Q: What are the starting molecules, and how do they sit together?

A: The target is a KTSC domain-containing protein from Streptomyces, possibly just one domain of it: MALSVSSDREWIIRNAKGRKFVYESAAEAFGELHEYGEGAVVLTREVYRGMFRTKPVTDWQEVAPPTATPEVEG

The binder is a nanobody, with this starting sequence: QVQLQESGGGLVQPGGSLRLSCAASGSFRTILIWGWYRQDPGKGRELVALIGNDGSMRYAGSVKGRFTISRDNAKNTVYLEMSSLKPEDTAVYYCNAKVAYVETYAWQFWGQGTQVTVSS

This is the structural model for those sequences.
Amino acid sequence: MALSVSSDREWIIRNAKGRKFVYESAAEAFGELHEYGEGAVVLTREVYRGMFRTKPVTDWQEVAPPTATPEVEG
Amino acid sequence: QVQLQESGGGLVQPGGSLRLSCAASGSFRTILIWGWYRQDPGKGRELVALIGNDGSMRYAGSVKGRFTISRDNAKNTVYLEMSSLKPEDTAVYYCNAKVAYVETYAWQFWGQGTQVTVSS
Repeated sequence: MALSVSSDREWIIRNAKGRKFVYESAAEAFGELHEYGEGAVVLTREVYRGMFRTKPVTDWQEVAPPTATPEVEG
Repeated sequence: QVQLQESGGGLVQPGGSLRLSCAASGSFRTILIWGWYRQDPGKGRELVALIGNDGSMRYAGSVKGRFTISRDNAKNTVYLEMSSLKPEDTAVYYCNAKVAYVETYAWQFWGQGTQVTVSS
């Protein structure tokens, strides 16, 4: 497909002091979010990953928390 | 850039004790948070303990009073002292480090894991 452009996605937890902790997925970040205290949020952005440098494509966007109750699908 | 190596696992009877160690090597500026996690086969990793570079410590409820996390910054090593071990503590234990190379970002690194088996 000629339009396909490889892009990647970063997930972070940003704590109340503004430090950004990098995660490999939203699920991983949400699994640890409570350990960062009040004011911590999960953020995501699209990036381009080069061989030696990663460049943002979008600004940081807040990830909506998982649905209030995880459901087991039968 | 960072390698973490756990040691100290093994087979122990219920009520016994073990001390896990994890040493960091490679290129890094600061380890901000050390963590110990454990994983049963077929399940996700469970957080066991954290220690920050401000000395703050957090423990899972199931290990409070029995496990103690500590760090030795001169050796770039974190420890988990485990006492009063129970069969449900059986798992592969992984160390984790959240590492800064620059002021505003930290990345995580994982060890390869060490097996702890509590059985009689």

Numbering runs sequentially along each chain. All structures and binding outcomes here come from computation, not measurement.

The binder's CDR3 loop runs alongside a target strand, R19 to V22, pairing backbone with backbone, while CDR1 rests on target R19 and F21. On a target helix, E32 meets binder Y37 and K98, and E35 meets binder L47, L50 and R58.

Q: Binder R58, in CDR2, forms a salt bridge with target E35. Y105, in CDR3, lies against target K20 and W60 and hydrogen-bonds to R45. Are R58F and Y105N likely to reinforce the interaction?

A: No, they likely undermine it severely. No reliable pose emerges. Losing a charge pair and a broad aromatic surface together could explain that.

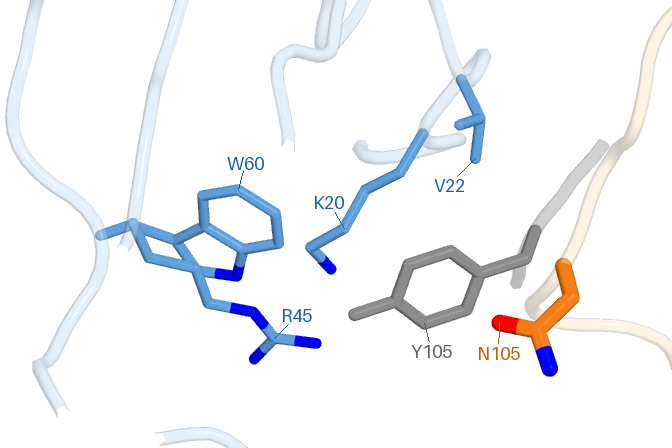
Y105N is overlaid on the earlier pose near target K20, V22, R45 and W60, with the old side chain gray, the new one orange and target residues blue. Here and below, any dashes link polar atoms that lie close in one sampled model; the text goes by what most predictions agree on, which may be fewer bonds.

Q: In CDR3, E103 makes a backbone hydrogen bond to target R19, T104 pairs with K20, and A106 pairs with K20 and V22 while touching F21. Is the effect of E103S, T104A and A106N on affinity positive, negative or null?

A: Strongly negative, by prediction, with no settled arrangement. Backbone bonds can survive substitution, but the larger, polar asparagine may fit poorly against target F21.

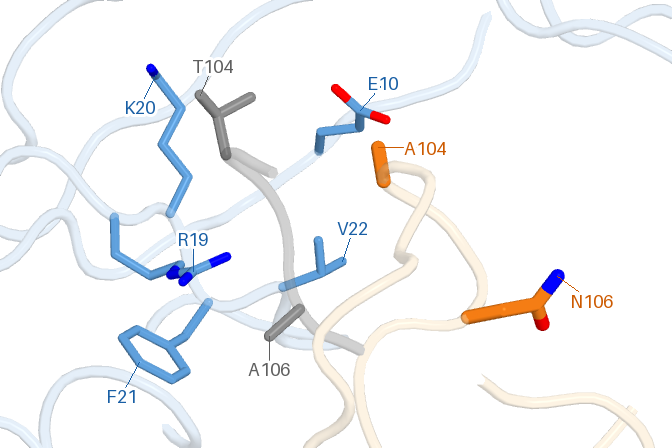
A106N and T104A are overlaid on the earlier pose near target R19, K20, F21 and V22.

Q: G52, in CDR2, has no stable target contact, and W107, in CDR3, rests on target V22. Would a G52R, W107Y variant outcompete the starting design?

A: Yes, plausibly it would, and it becomes the working design. R52 forms a salt bridge with target E35 and hydrogen-bonds to its backbone. Y107 still covers V22, and binder Q108 trades its bond to target E28 for one to the V22 backbone. The new charge pair is an appealing explanation, though neither mutation is tested alone.

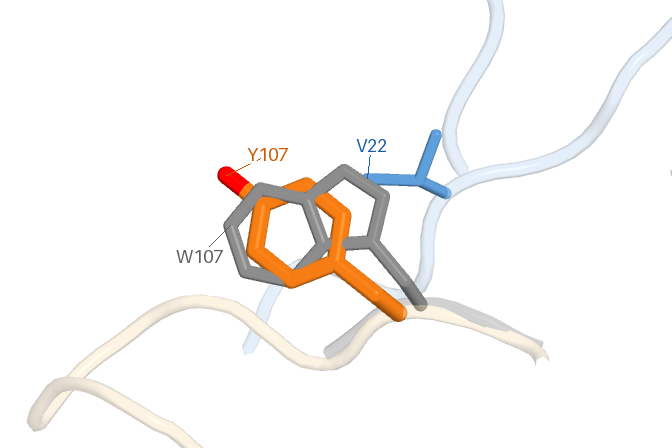
W107Y is shown beside target V22.

Q: Besides R52 on target E35 and T104 on K20, there is binder K98, which lies against target F21 and forms a salt bridge with E32. After R52S, K98L and T104S, how well does the nanobody bind?

A: Probably far less well than before. Its placement becomes uncertain, perhaps because both helix glutamates lose a positive partner.

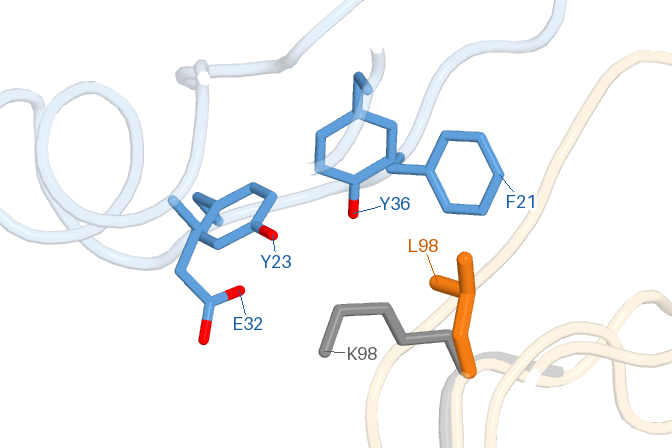
K98L is overlaid on the earlier pose among target F21, Y23, E32 and Y36.

Q: Are E103D and A106L, at the positions meeting target R19 and the K20 to V22 stretch, likely to strengthen the interaction?

A: No, they likely weaken it greatly, leaving no trustworthy pose. Leucine suits an aromatic neighbor chemically, but its bulk may push the paired backbones apart.

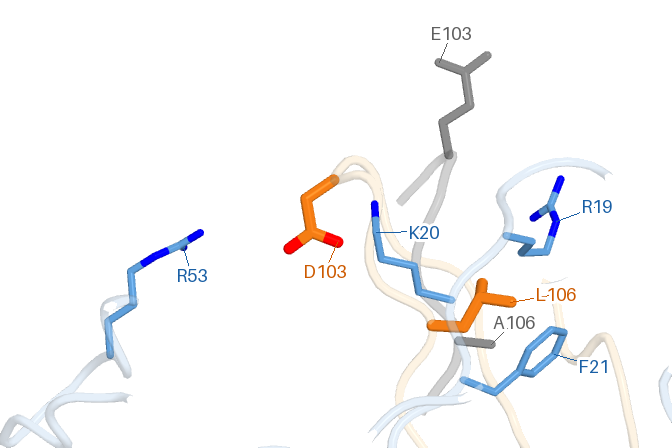
A106L and E103D are shown near target R19, K20 and F21.

Q: K98 contacts target F21 and E32, and Y105 now leans on K20. What is the effect of K98F with Y105D on affinity?

A: The predicted effect is sharply negative, without a dependable binding mode. Phenylalanine cannot balance the charge of target E32, and aspartate offers little packing surface, so either could be responsible.

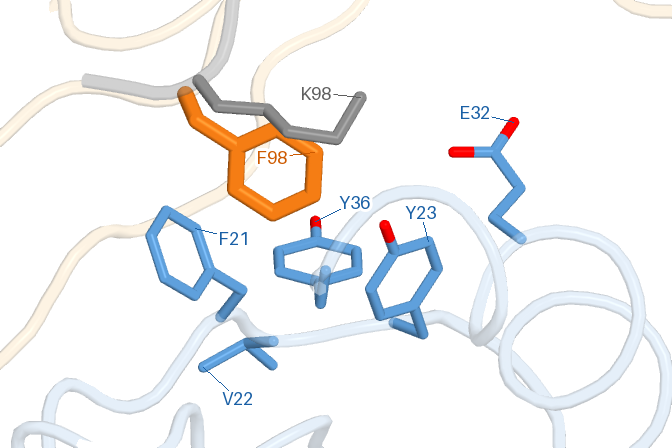
K98F is shown among target F21, Y23, E32 and Y36.

Q: R58 pairs with target E35, while Q108, in CDR3, bonds to the V22 backbone and touches Y23. Would an R58D, Q108N variant beat the working design?

A: No, plausibly it would lose by a wide margin. No convincing complex forms. Aspartate may repel target E35, and the shorter asparagine may not reach V22.

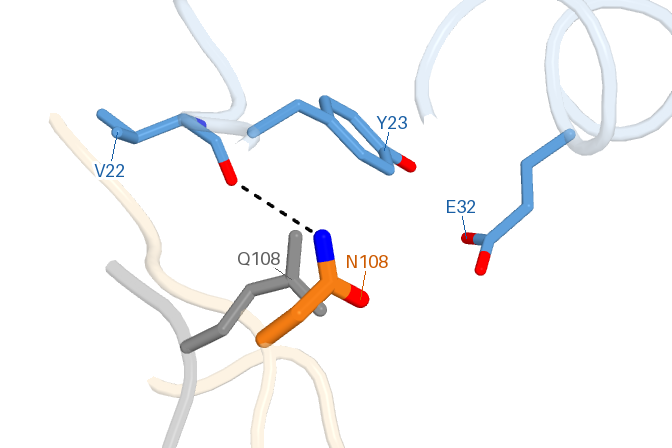
Q108N is shown near target V22, Y23 and E32.

Q: R52 and R58 both form salt bridges with target E35, and Q108 still reaches V22. How well does the nanobody bind after R52E, R58K and Q108N?

A: Probably much less well, with the pose unresolved. Lysine preserves one positive charge, but glutamate at 52 would face another acid, a likely source of repulsion.

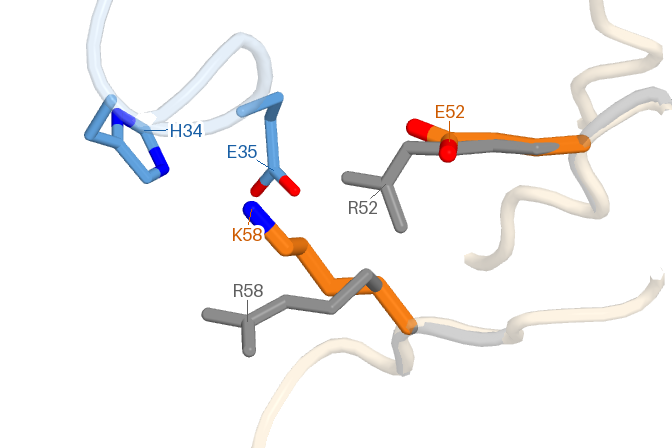
R52E and R58K are overlaid on the earlier pose beside target H34 and E35.

Q: I33, in CDR1, sits against target F21 and Y36, R52 holds E35, and Y107 covers V22. Are I33L, R52K and Y107S likely to reinforce binding?

A: No, they likely undermine it badly, and no clear pose remains. Serine would leave target V22 less covered, and even the conservative swaps alter shape and hydrogen bonding.

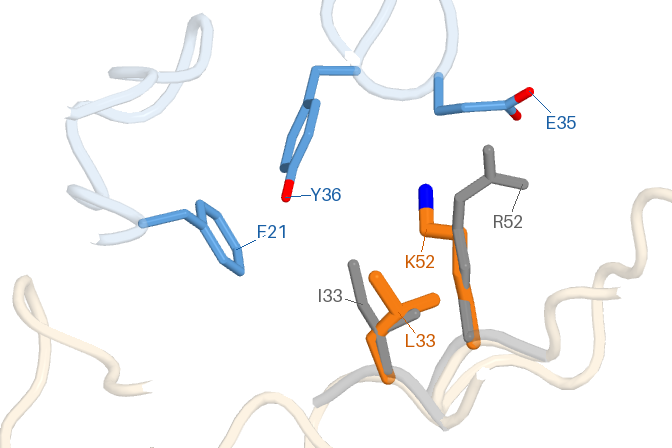
R52K and I33L are overlaid on the earlier pose near target F21, E35 and Y36.

Q: Y105, A106 and Y107 line the target strand at K20, F21 and V22. Do Y105V, A106W and Y107S have a positive, negative or null effect?

A: A heavily negative one is expected, with no credible placement. Two aromatic contacts go, and tryptophan probably crowds the spot where the backbones meet.

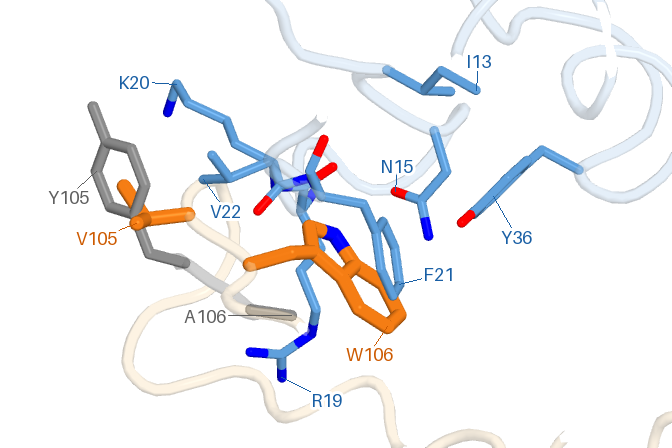
A106W and Y105V are overlaid on the earlier pose near target R19, K20, F21 and V22.

Q: L32, in CDR1, touches target R19 and F21. L50, in CDR2, rests on E35, and T104 pairs with K20. Would an L32F, L50Y, T104S variant outcompete the working design?

A: No, plausibly it would lose. S104 keeps the backbone pairing, but F32 retains target R19 while losing F21. Y50 hydrogen-bonds to the side chain and backbone of target E35, yet binder R52 loses its salt bridge there. The new bonds may not repay those losses.

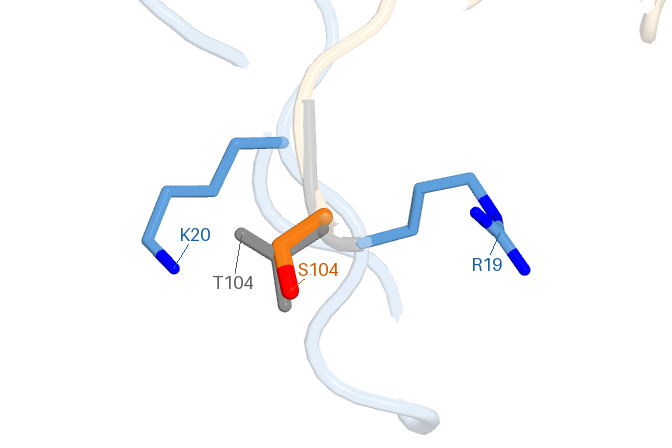
T104S is shown beside target R19 and K20.

Q: In CDR3, V99 and Y101 have no lasting target contact, and E103 makes its backbone bond to target R19. After V99I, Y101G and E103D, how well does the nanobody bind?

A: Probably better than before, and all three enter the working design. I99 and G101 make no stable contact, D103 only grazes target K20, and binder T104 gains a hydrogen bond to K20. These contacts explain little, so a change in the loop's preferred shape may matter. The result also points to A106L as the likelier problem in the earlier step with E103D.

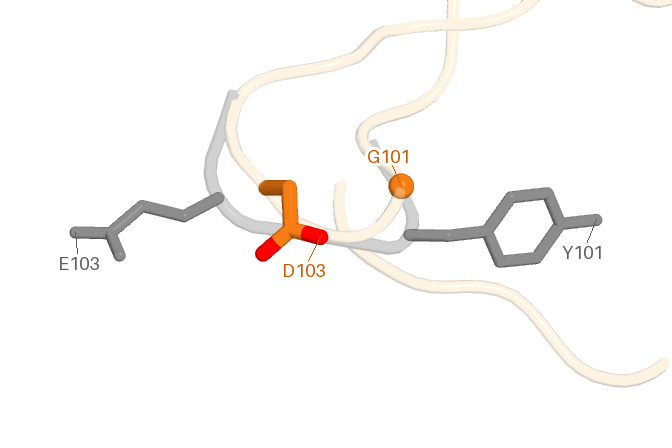
E103D and Y101G are shown with the old binder overlaid on the new pose, with no target residue close enough to draw.

Q: L50 and R52 both contact target E35, and Y107 lies on V22. Are L50D, R52Y and Y107F likely to strengthen the interaction?

A: No, they likely weaken it drastically, with no reliable pose. Removing a positive charge and adding a negative one beside target E35 seems more damaging than losing a tyrosine hydroxyl.

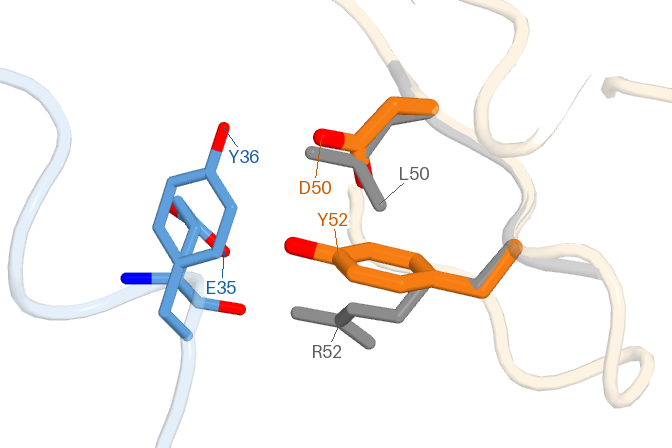
R52Y and L50D are overlaid on the earlier pose near target E35 and Y36.

Q: T30, in CDR1, has no steady contact, R58 forms a salt bridge with target E35, and A100, in CDR3, just brushes R19. What is the effect of T30S, R58S and A100L on affinity?

A: Positive, by prediction, and all three are carried forward. S30 makes no stable contact, S58 hydrogen-bonds to target E35, and L100 packs against R19. Binder T104 exchanges its bonds to target K20 for a backbone bond to R19. Binder Y105 gains contact with target I12 and a hydrogen bond to W60, while binder K98 loses touch with target Y36. Fuller CDR3 packing may be the benefit, and the salt bridge from 58 appears dispensable with R52 present.

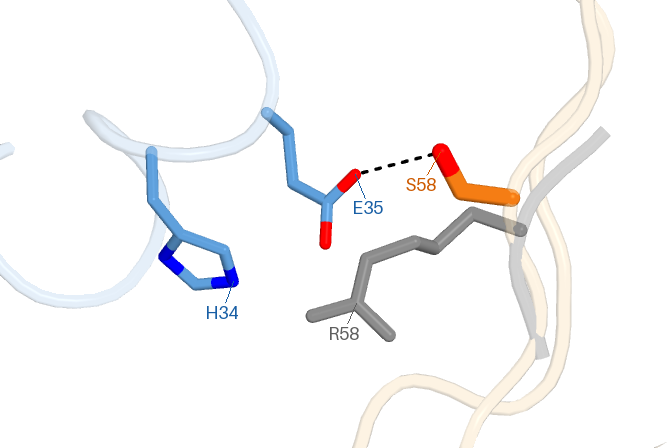
R58S is shown beside target H34 and E35.

Q: K98 meets target F21 and E32, T104 bonds to R19, and Y105 now nestles among I12, K20, V22 and W60. Would a K98N, T104E, Y105E variant win against the working design?

A: No, plausibly it would lose heavily, with no settled pose. Glutamates might seem suited to target R19 and K20, but the variant gives up a salt bridge and puts charge into a largely hydrophobic patch.

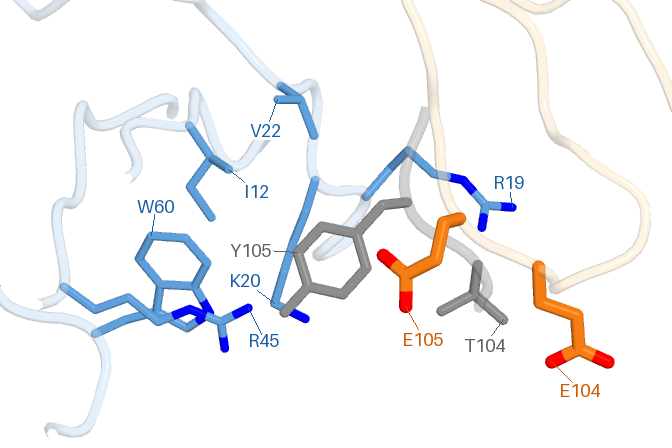
Y105E and T104E are overlaid on the earlier pose near target I12, R19, K20 and W60.

Q: With L50 on target E35, T104 on R19 and Y105 in that patch, how well does the nanobody bind after L50Y, T104E and Y105D?

A: Probably far less well, and its position is uncertain. K98 is intact this time, which casts suspicion on the acidic pair, although L50Y also appeared in an earlier losing step.

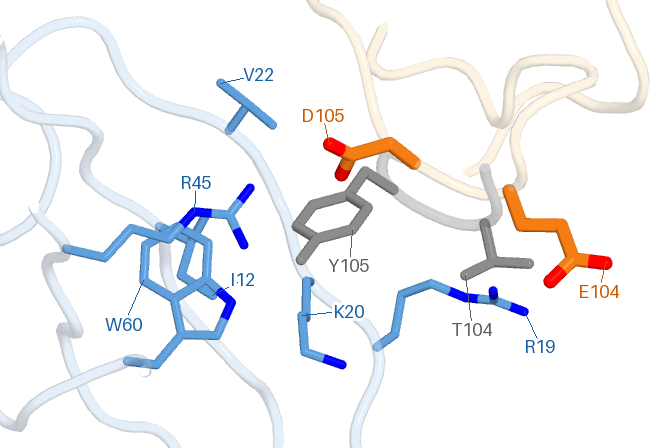
Y105D and T104E are overlaid on the earlier pose near target I12, R19, K20 and W60.

Q: S58 bonds to target E35, Y105 reaches I12 and W60, and A106 pairs with the strand beside F21. Are S58P, Y105V and A106K likely to reinforce the interaction?

A: No, they likely undermine it severely, leaving no convincing complex. Proline cannot donate serine's hydrogen bond, valine has less reach than tyrosine, and lysine may be too large for position 106.

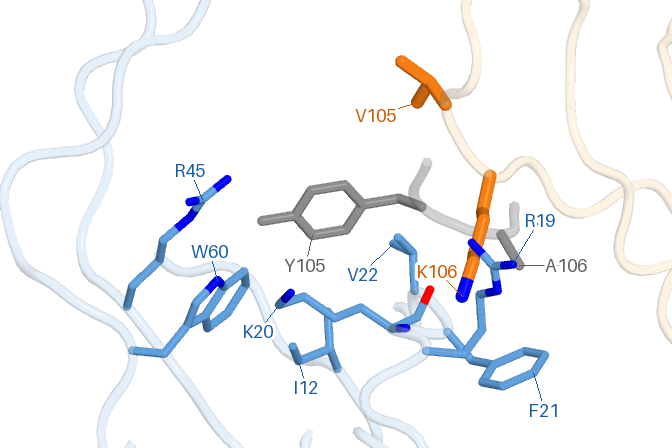
Y105V and A106K are overlaid on the earlier pose near target I12, F21, V22 and W60.

Q: I33 touches target F21 and Y36, Y105 fills its patch, and Q108 bonds to the V22 backbone. Is the effect of I33M, Y105E and Q108A positive, negative or null?

A: Strongly negative in the prediction, with no dependable pose. The ring at 105 and the amide at 108 both disappear, and methionine may pack differently, so the blame cannot be divided.

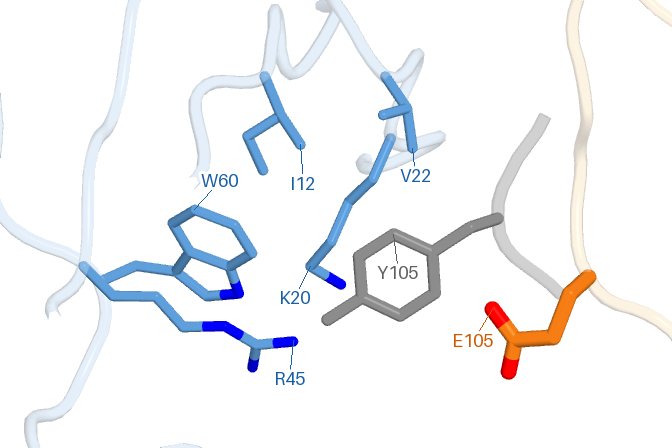
Y105E is overlaid on the earlier pose among target I12, K20, V22, R45 and W60.

Q: L100 lies against target R19, and Y105 contacts I12, K20, V22 and W60. Would an L100Y, Y105N variant outcompete the working design?

A: No, plausibly it would lose. Y100 keeps the packing on target R19 and adds a hydrogen bond, but N105 only skims K20 and V22, and binder T104 loses its bond to R19. The lost aromatic packing probably outweighs the gain.

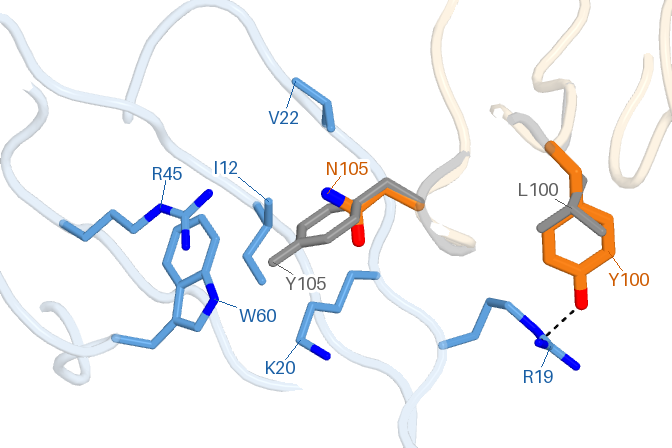
Y105N and L100Y are shown near target I12, R19, K20 and W60.

Q: Which design comes out best overall?

A: The one carrying T30S, G52R, R58S, V99I, A100L, Y101G, E103D and W107Y. It is predicted to bind far better than the start, with a confidently modelled interface: QVQLQESGGGLVQPGGSLRLSCAASGSFRSILIWGWYRQDPGKGRELVALIRNDGSMSYAGSVKGRFTISRDNAKNTVYLEMSSLKPEDTAVYYCNAKILGVDTYAYQFWGQGTQVTVSS

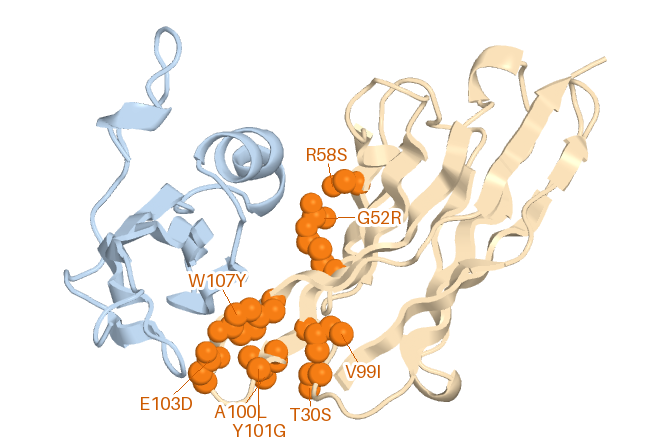
The final complex shows the target in pale blue and the binder in pale orange, with side chains that differ from the start as orange spheres.

Q: What does this target want from a binder?

A: Along the target strand, the predictions favor a closely paired CDR3, with small alanine at binder position 106 and tyrosine at 105 reaching target I12 and W60. They also favor an aromatic at 107 over target V22, glutamine at 108 for that residue's backbone, and leucines at 32 and 100 against target R19, with binder L32 and I33 covering target F21.

On the helix, they favor complementary charge and hydrogen bonds: binder K98 and Y37 for target E32, and binder R52 for target E35, supported by L47, L50 and S58.

They disfavor acids facing target E35, bulk at binder 106, and losing the lysine at 98 or the ring at 105. Since every step combines mutations, each of these preferences remains an inference.